A minibinder against the helical face of an IS110 transposase

The binder covers a largely helical surface on an IS110 family transposase from Deinococcus. A strip of leucine, isoleucine and valine runs along it, with arginines at one end and several acidic residues near the other. Every structure here is computed rather than measured, as is every verdict on whether an edit helps or harms binding.

Target sequence: MCETLTQDQHRLHASARRQHERQIVVALLNTRITLLKQQVLELETAIRALIRSDDMLREPFDLLTSVPGFGLITAASVLAETDGFAVLETGKQRAAHAGIAPAPFQSGTSVHGRGRISKTGNAHLRRSAYLAALSVTRNKGHLGDFYRRLRANGKPPKAALIALGHKLLRTGLAVVRSGQPFSETYVKPA

Starting binder: MEDFRRFSPLYEANKKAEPGFEEDVEAIFRAAEAMAAALEFARRAHRVFSVFLRRSERHPNPKMTPEVLEEIRRLAEDWRALVEALR

Computed backbone of the complex, before any changes:
Amino acid sequence: MCETLTQDQHRLHASARRQHERQIVVALLNTRITLLKQQVLELETAIRALIRSDDMLREPFDLLTSVPGFGLITAASVLAETDGFAVLETGKQRAAHAGIAPAPFQSGTSVHGRGRISKTGNAHLRRSAYLAALSVTRNKGHLGDFYRRLRANGKPPKAALIALGHKLLRTGLAVVRSGQPFSETYVKPA
Amino acid sequence: MEDFRRFSPLYEANKKAEPGFEEDVEAIFRAAEAMAAALEFARRAHRVFSVFLRRSERHPNPKMTPEVLEEIRRLAEDWRALVEALR
């Protein structure tokens, strides 16, 4: 009896200590998250200010963010990597894959390289398109339907996401070129 | 992912044995996910700032004065330092 009570008291003390230690970790993490959230808000404000300071980027940015999958950082990243879609204005460069960056003159540097054709040169654009695709897989409109059709036809998940990312870039360019915000077409039921 | 972890035998045993375990574990995982997302955002923002600073060389913008460019450069350095400190 006494040993049993002592064992029970030991177990309760150890459990309380473990809970206390977990709560300390949670409190430290929450404090850090609060700081990070504030710093993310400052970054978002700075990115918007940077884009809005450029008359050539302001309208393309607003149009691009109308497309599912293009939140602030993804839209900003795509515009940065494509110089406001100037690099992608021709269909040839879009079809030649994101990786073509022209070699710049000593001044007037661009993301578009002349003599170095490399998939590595547009890794940031490929990643941005892939992240956009990830955010769109559950979209109820035709972009999500595109992904679901590829998957139903047996395309592996990663390959389907890459294809959706390419479709998102083409959609974004079309929206920017047209000057009309993204809209779902009228829908034939399933 | 989250549902898989909830069904592990170790998780279920601790859930039964320890008050508040499920809530505490969920808070830790939510915190870790929020931190990872913030770090990824900061890394992408740093790239965006770097690229747009170089863009100002090709497309002169009267609103991009030396004072504005210096402030943008300072923000980029502050965020790089933050990312390294959170690593």

Edits always name binder residues. Each design is made from the running best, initially this 87-residue binder.

The first design is A31M+F52W, on the binder's second helix. A31 touches target L29 and I33, and F52 sits among target I51, L57, L79 and A80. The variant's predicted grip is about as tight as before. M31 meets target L29 and N30, while W52 keeps much of its pocket and hydrogen-bonds to the backbone of target A76. The pocket apparently accepts a larger ring, but the start remains the running best.

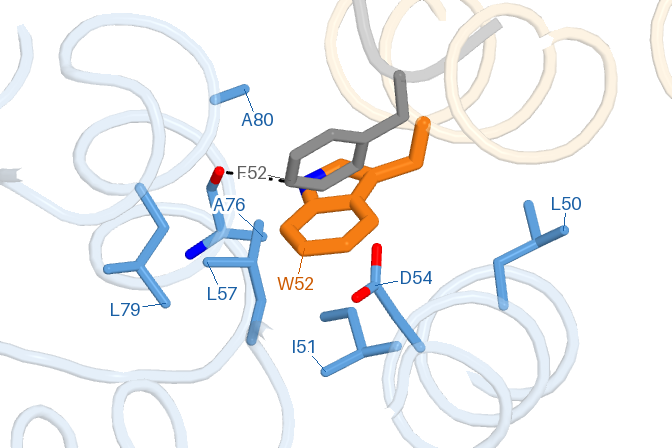
F52W near target I51, L57 and A76, with the old side chain gray, the new one orange and target residues blue. Only one of the repeated predictions is pictured each time, with dashes for its possible hydrogen bonds; only those that persist from model to model count as bonds in the text.

In R44G+F49D, the original R44 touches target I73 and L131 and hydrogen-bonds to T74, while F49 lies against target L43, A46, I47 and L50. The change greatly decreases predicted affinity, and no reliable binding pose emerges. Burying a carboxylate among hydrocarbons is probably costly, and glycine may also loosen the helix.

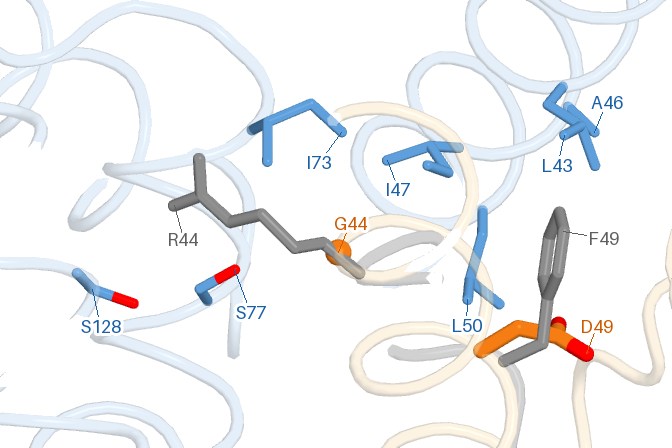
R44G+F49D with target L43, I47, L50 and I73.

P19Y+N61K alters two loops, where the P19 backbone hydrogen-bonds to target R22 and N61 to the backbone of target S53. Relative to the running best, the modelled association is essentially unaltered. Y19 finds no lasting partner, while K61 forms a salt bridge with target D54, so gains may offset losses.

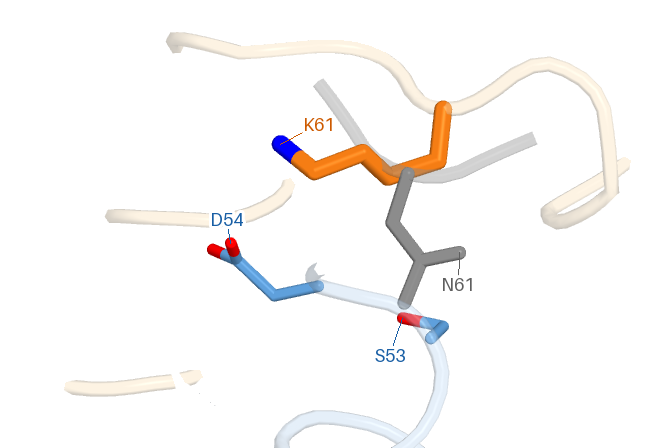
N61K beside target S53 and D54, with the old binder laid onto the new pose.

F52P+R55K replaces the pocket phenylalanine and an arginine that pairs with target D54 and D83 and touches L57. With both in place, the binder is predicted to underperform the running best by far. It cannot be placed reliably on the target, plausibly because proline both disrupts the helix and removes the ring.

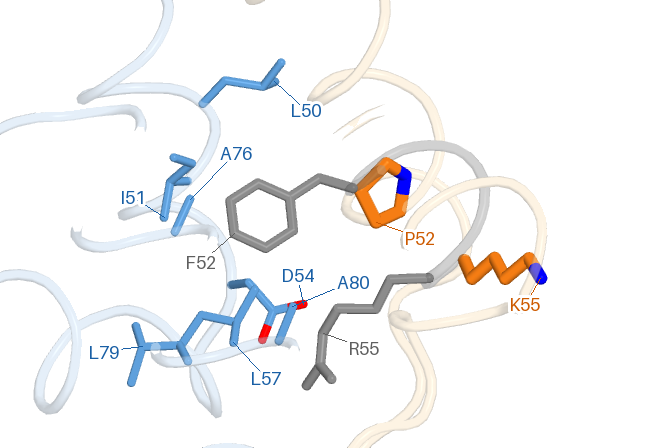
F52P+R55K with target I51, D54, L57 and A80.

The binder is next changed by A34G+R55V, at that same arginine and an alanine touching target I33. What follows for predicted binding is severe impairment. The binder adopts a different pose, with V55 against target L50, A76 and A80 and G34 grazing target V26. Lost salt bridges and a less stable helix could both contribute.

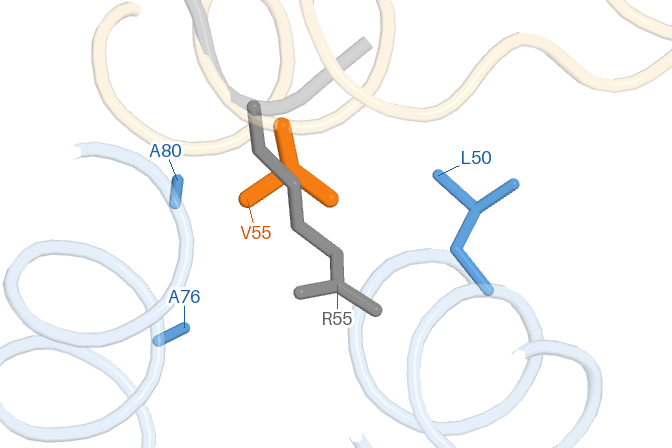
R55V with target L50, A76 and A80, the old binder overlaid on the new pose.

In R58H+L82S, R58 starts out paired with target D83, and L82 brushes target Q39. The computed grip is neither appreciably tighter nor looser. H58 loses the salt bridge, and S82 hydrogen-bonds to target Q39. The bridge seems dispensable or compensated.

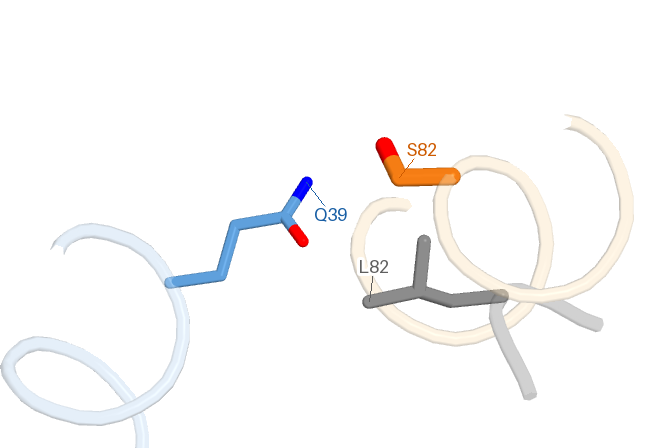
L82S beside target Q39.

E18I+V51F+D78K+L82I spans a loop and two helices. Beforehand, E18 pairs with target R18 and R22, V51 touches target A80, D78 has no steady partner, and L82 brushes target Q39. The change greatly increases predicted affinity, and all four edits enter the running best. F51 reaches target L57, A80 and D83; K78 pairs with target E42 and lies against L43; I82 meets target L36 and Q39. I18 gives up its salt bridges. Broader packing and the new charge pair probably outweigh that loss, though no single edit can be credited.

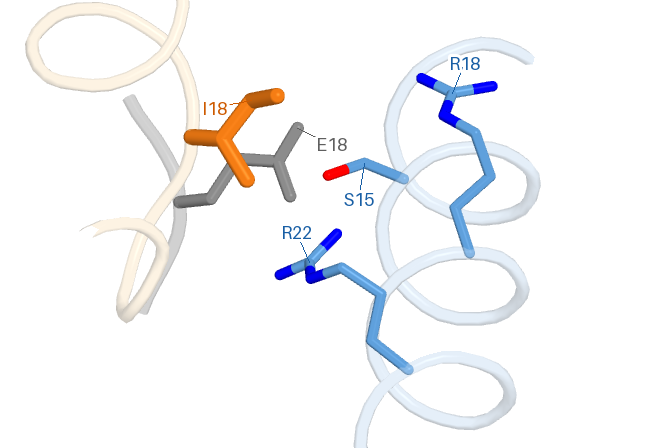
E18I near target S15, R18 and R22.

I28M+A34L changes residues resting on target V26 and I33, respectively. Relative to the running best, the predicted association hardly changes. M28 extends to target R22, and L34 stays on target I33, suggesting room for other nonpolar groups but little reward.

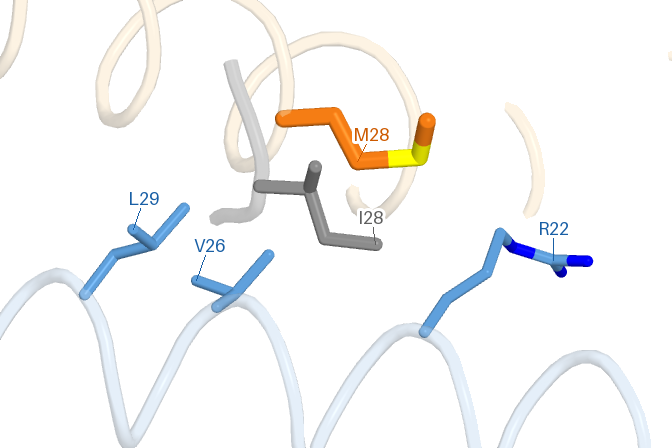
I28M with target R22, V26 and L29.

M35I+F49L+L75F+L86F exchanges nonpolar residues. M35 skims target L29, R32 and L36, F49 covers its hydrophobic patch, L75 touches target L43, and L86 touches target L36. With these edits, the binder is expected to underperform the running best. The pose shifts. I35 settles on target L29 and I33, and F75 adds target E42, but L49 loses target L43 and L50, and F86 scarcely reaches target L36. Shape seems to matter beyond hydrophobicity alone.

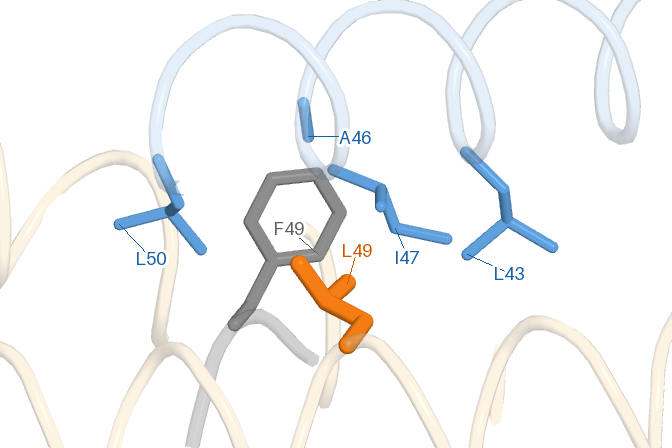
F49L with target L43, A46, I47 and L50.

The binder is changed by A27S+E40N+R47K+K78H. A27 touches target V26, while E40, R47 and K78 form salt bridges with target R127, E81 and E42, respectively. The computed result is a large impairment. S27 keeps its contact and K47 still hydrogen-bonds to target H124, but those bridges all disappear, which is the likely cost. Even lysine, with its charge intact, does not reproduce arginine's pairing here.

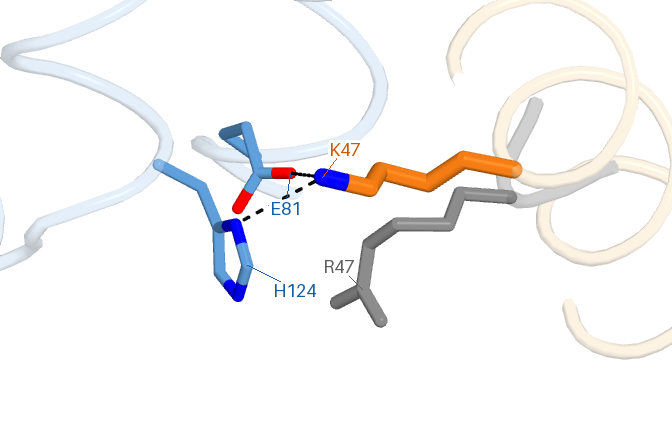
R47K beside target E81 and H124.

In I18Y+P19E+E40Y+A45L, the old I18 and P19 graze target R22 and Q19, E40 engages target R127 and L131, and A45 lightly meets target L43, I47 and I73. The variant's predicted grip is far looser. Neither new loop residue holds the target, Y40 leans on target R127 without a salt bridge, and L45 presses on target I73. Binder F41 loses target L43 and E44, so crowding may compound the lost charge pair.

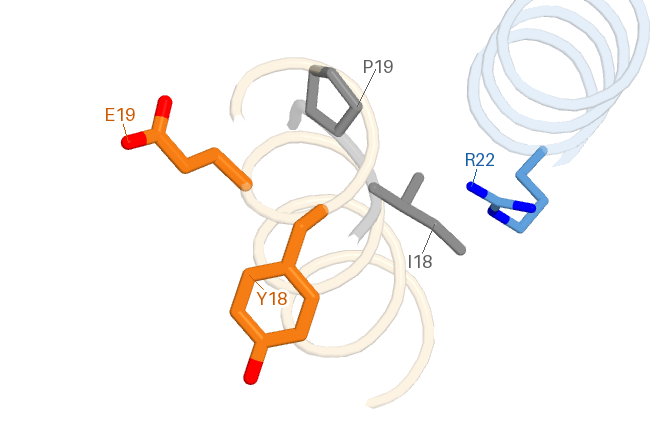
I18Y+P19E near target R22.

R6E+N14L+I18F+I72L alters two first-helix residues without steady contacts, along with I18, near target R22, and I72, on target L50. The change leaves predicted affinity about the same, although the pose shifts. L72 adds target A46, while the other three have no lasting partners, which may explain the indifference.

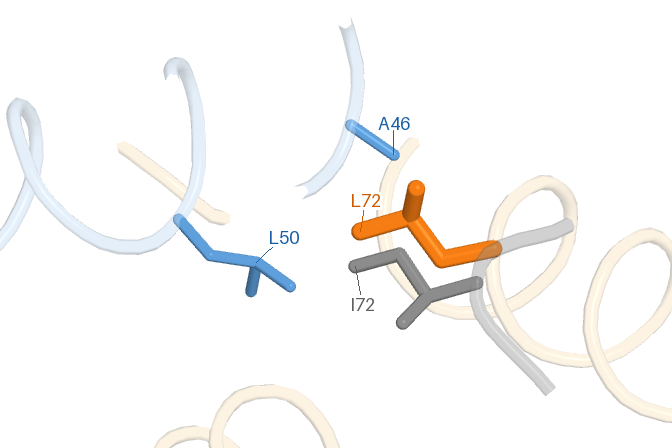
I72L with target A46 and L50, the old binder superimposed on the new pose.

In I18E+W79S, I18 only brushes target R22, and W79 has no steady contact in the running best. The edits strengthen the modelled association, and both are carried forward. E18 again pairs with target R18 and R22, nearby binder D24 and I28 gain packing, and S79 skims target L43. Charge complementarity is the likeliest reason, though removing tryptophan may contribute.

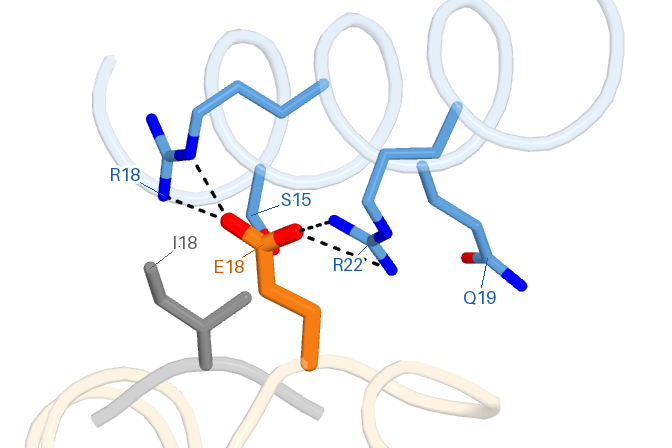
I18E with target S15, R18, Q19 and R22.

F51Y+K78Y replaces the ring on target L57, A80 and D83 and the lysine paired with target E42. With both tyrosines in place, the binder is predicted to roughly match the running best, which stands. Y51 loses target L57 but hydrogen-bonds to D83, and Y78 hydrogen-bonds to target E42 while touching Q39 and L43. These contacts seem to repay those surrendered.

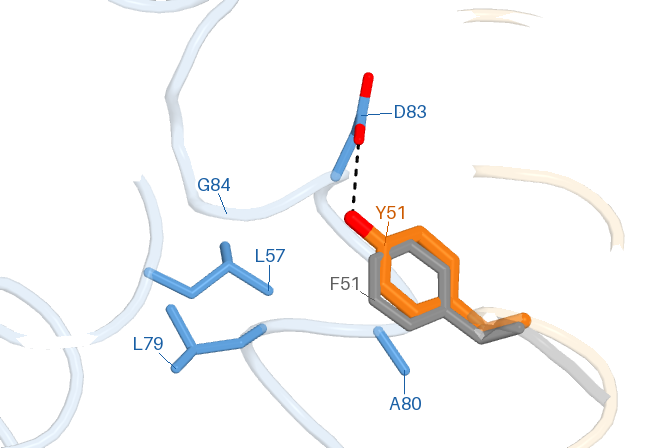
F51Y near target L57, A80 and D83.

The binder is changed by D24W+A45L+R47Y+F52L. D24 pairs with target R22, A45 grazes target I47 and I73, R47 engages target E81 and H124, and F52 touches target L50, I51 and L57. Predicted binding suffers badly. W24 and Y47 make hydrogen bonds in place of salt bridges, L45 presses on target L43, I47 and I73, and L52 retains only target L50. Lost charge pairs, crowding and an underfilled pocket are all plausible causes.

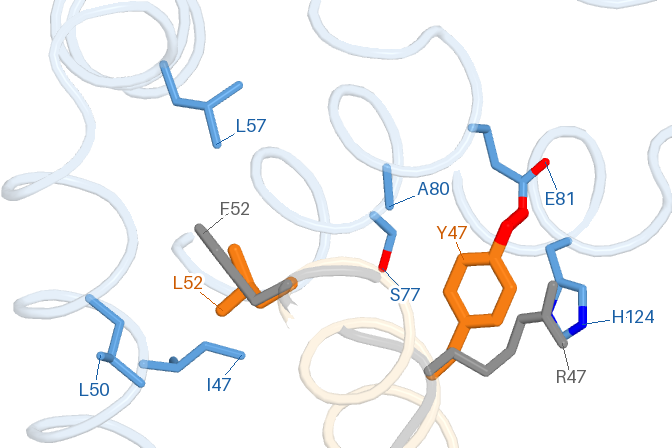
R47Y+F52L with target L50, L57, E81 and H124.

In R44S+K63S, R44 initially lies on target I73 and L131 and hydrogen-bonds to T74, S77 and S128, while K63 brushes target S53. The variant's computed grip is about as tight as before, and the edits are not kept. S44 retains only target I73, and S63 still brushes target S53. The contacts do not explain why losing so much costs so little.

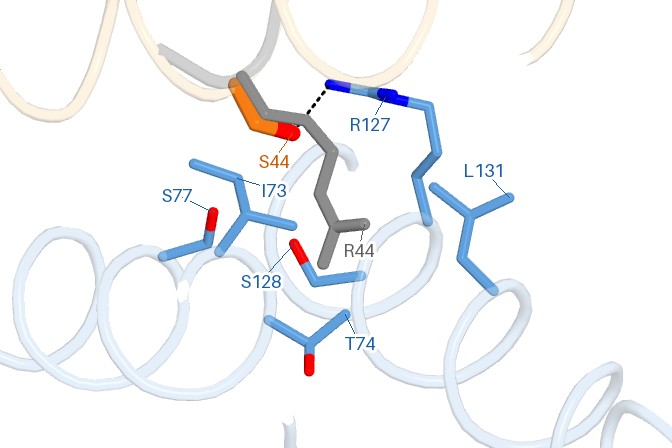
R44S with target I73, T74, S77, S128 and L131.

The best design overall is the start plus V51F+D78K+W79S+L82I, and it is predicted to bind far better than the start.

Final binder: MEDFRRFSPLYEANKKAEPGFEEDVEAIFRAAEAMAAALEFARRAHRVFSFFLRRSERHPNPKMTPEVLEEIRRLAEKSRAIVEALR

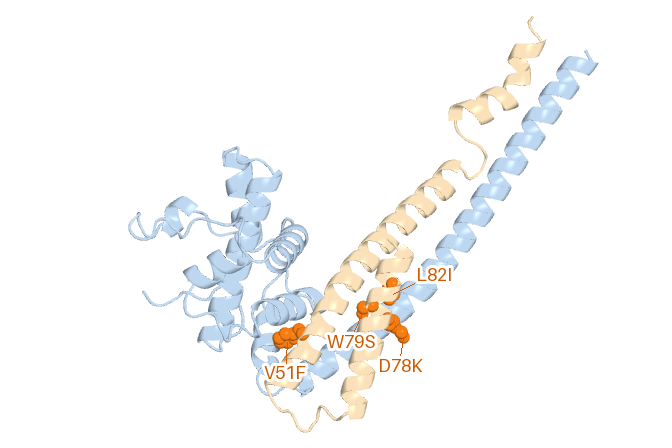
The final complex, with the target pale blue, the binder pale orange and side chains that differ from the start as orange spheres.

The predictions favor a binder whose second helix lays aromatic rings at 41, 49, 51 and 52 along the target's nonpolar surface, supported by aliphatic residues on the third helix. Tyrosine at 51 and tryptophan at 52 appear acceptable. Around this core they favor complementary charges: binder E18 and D24 for the target's R18 and R22 patch, E40 for target R127, R47 for target E81, and R55 for target D54. Lysine or tyrosine at 78 suits target E42, and binder positions 44, 58 and 79 seem not to need their original large side chains.

Because the edits came in groups, the cautions are inferences. The predictions disfavor charge or a smaller side chain at 49, loss of the ring at 52, added bulk at 45, glycine or proline within the second helix, and giving up the salt bridges at 40, 47 and 55.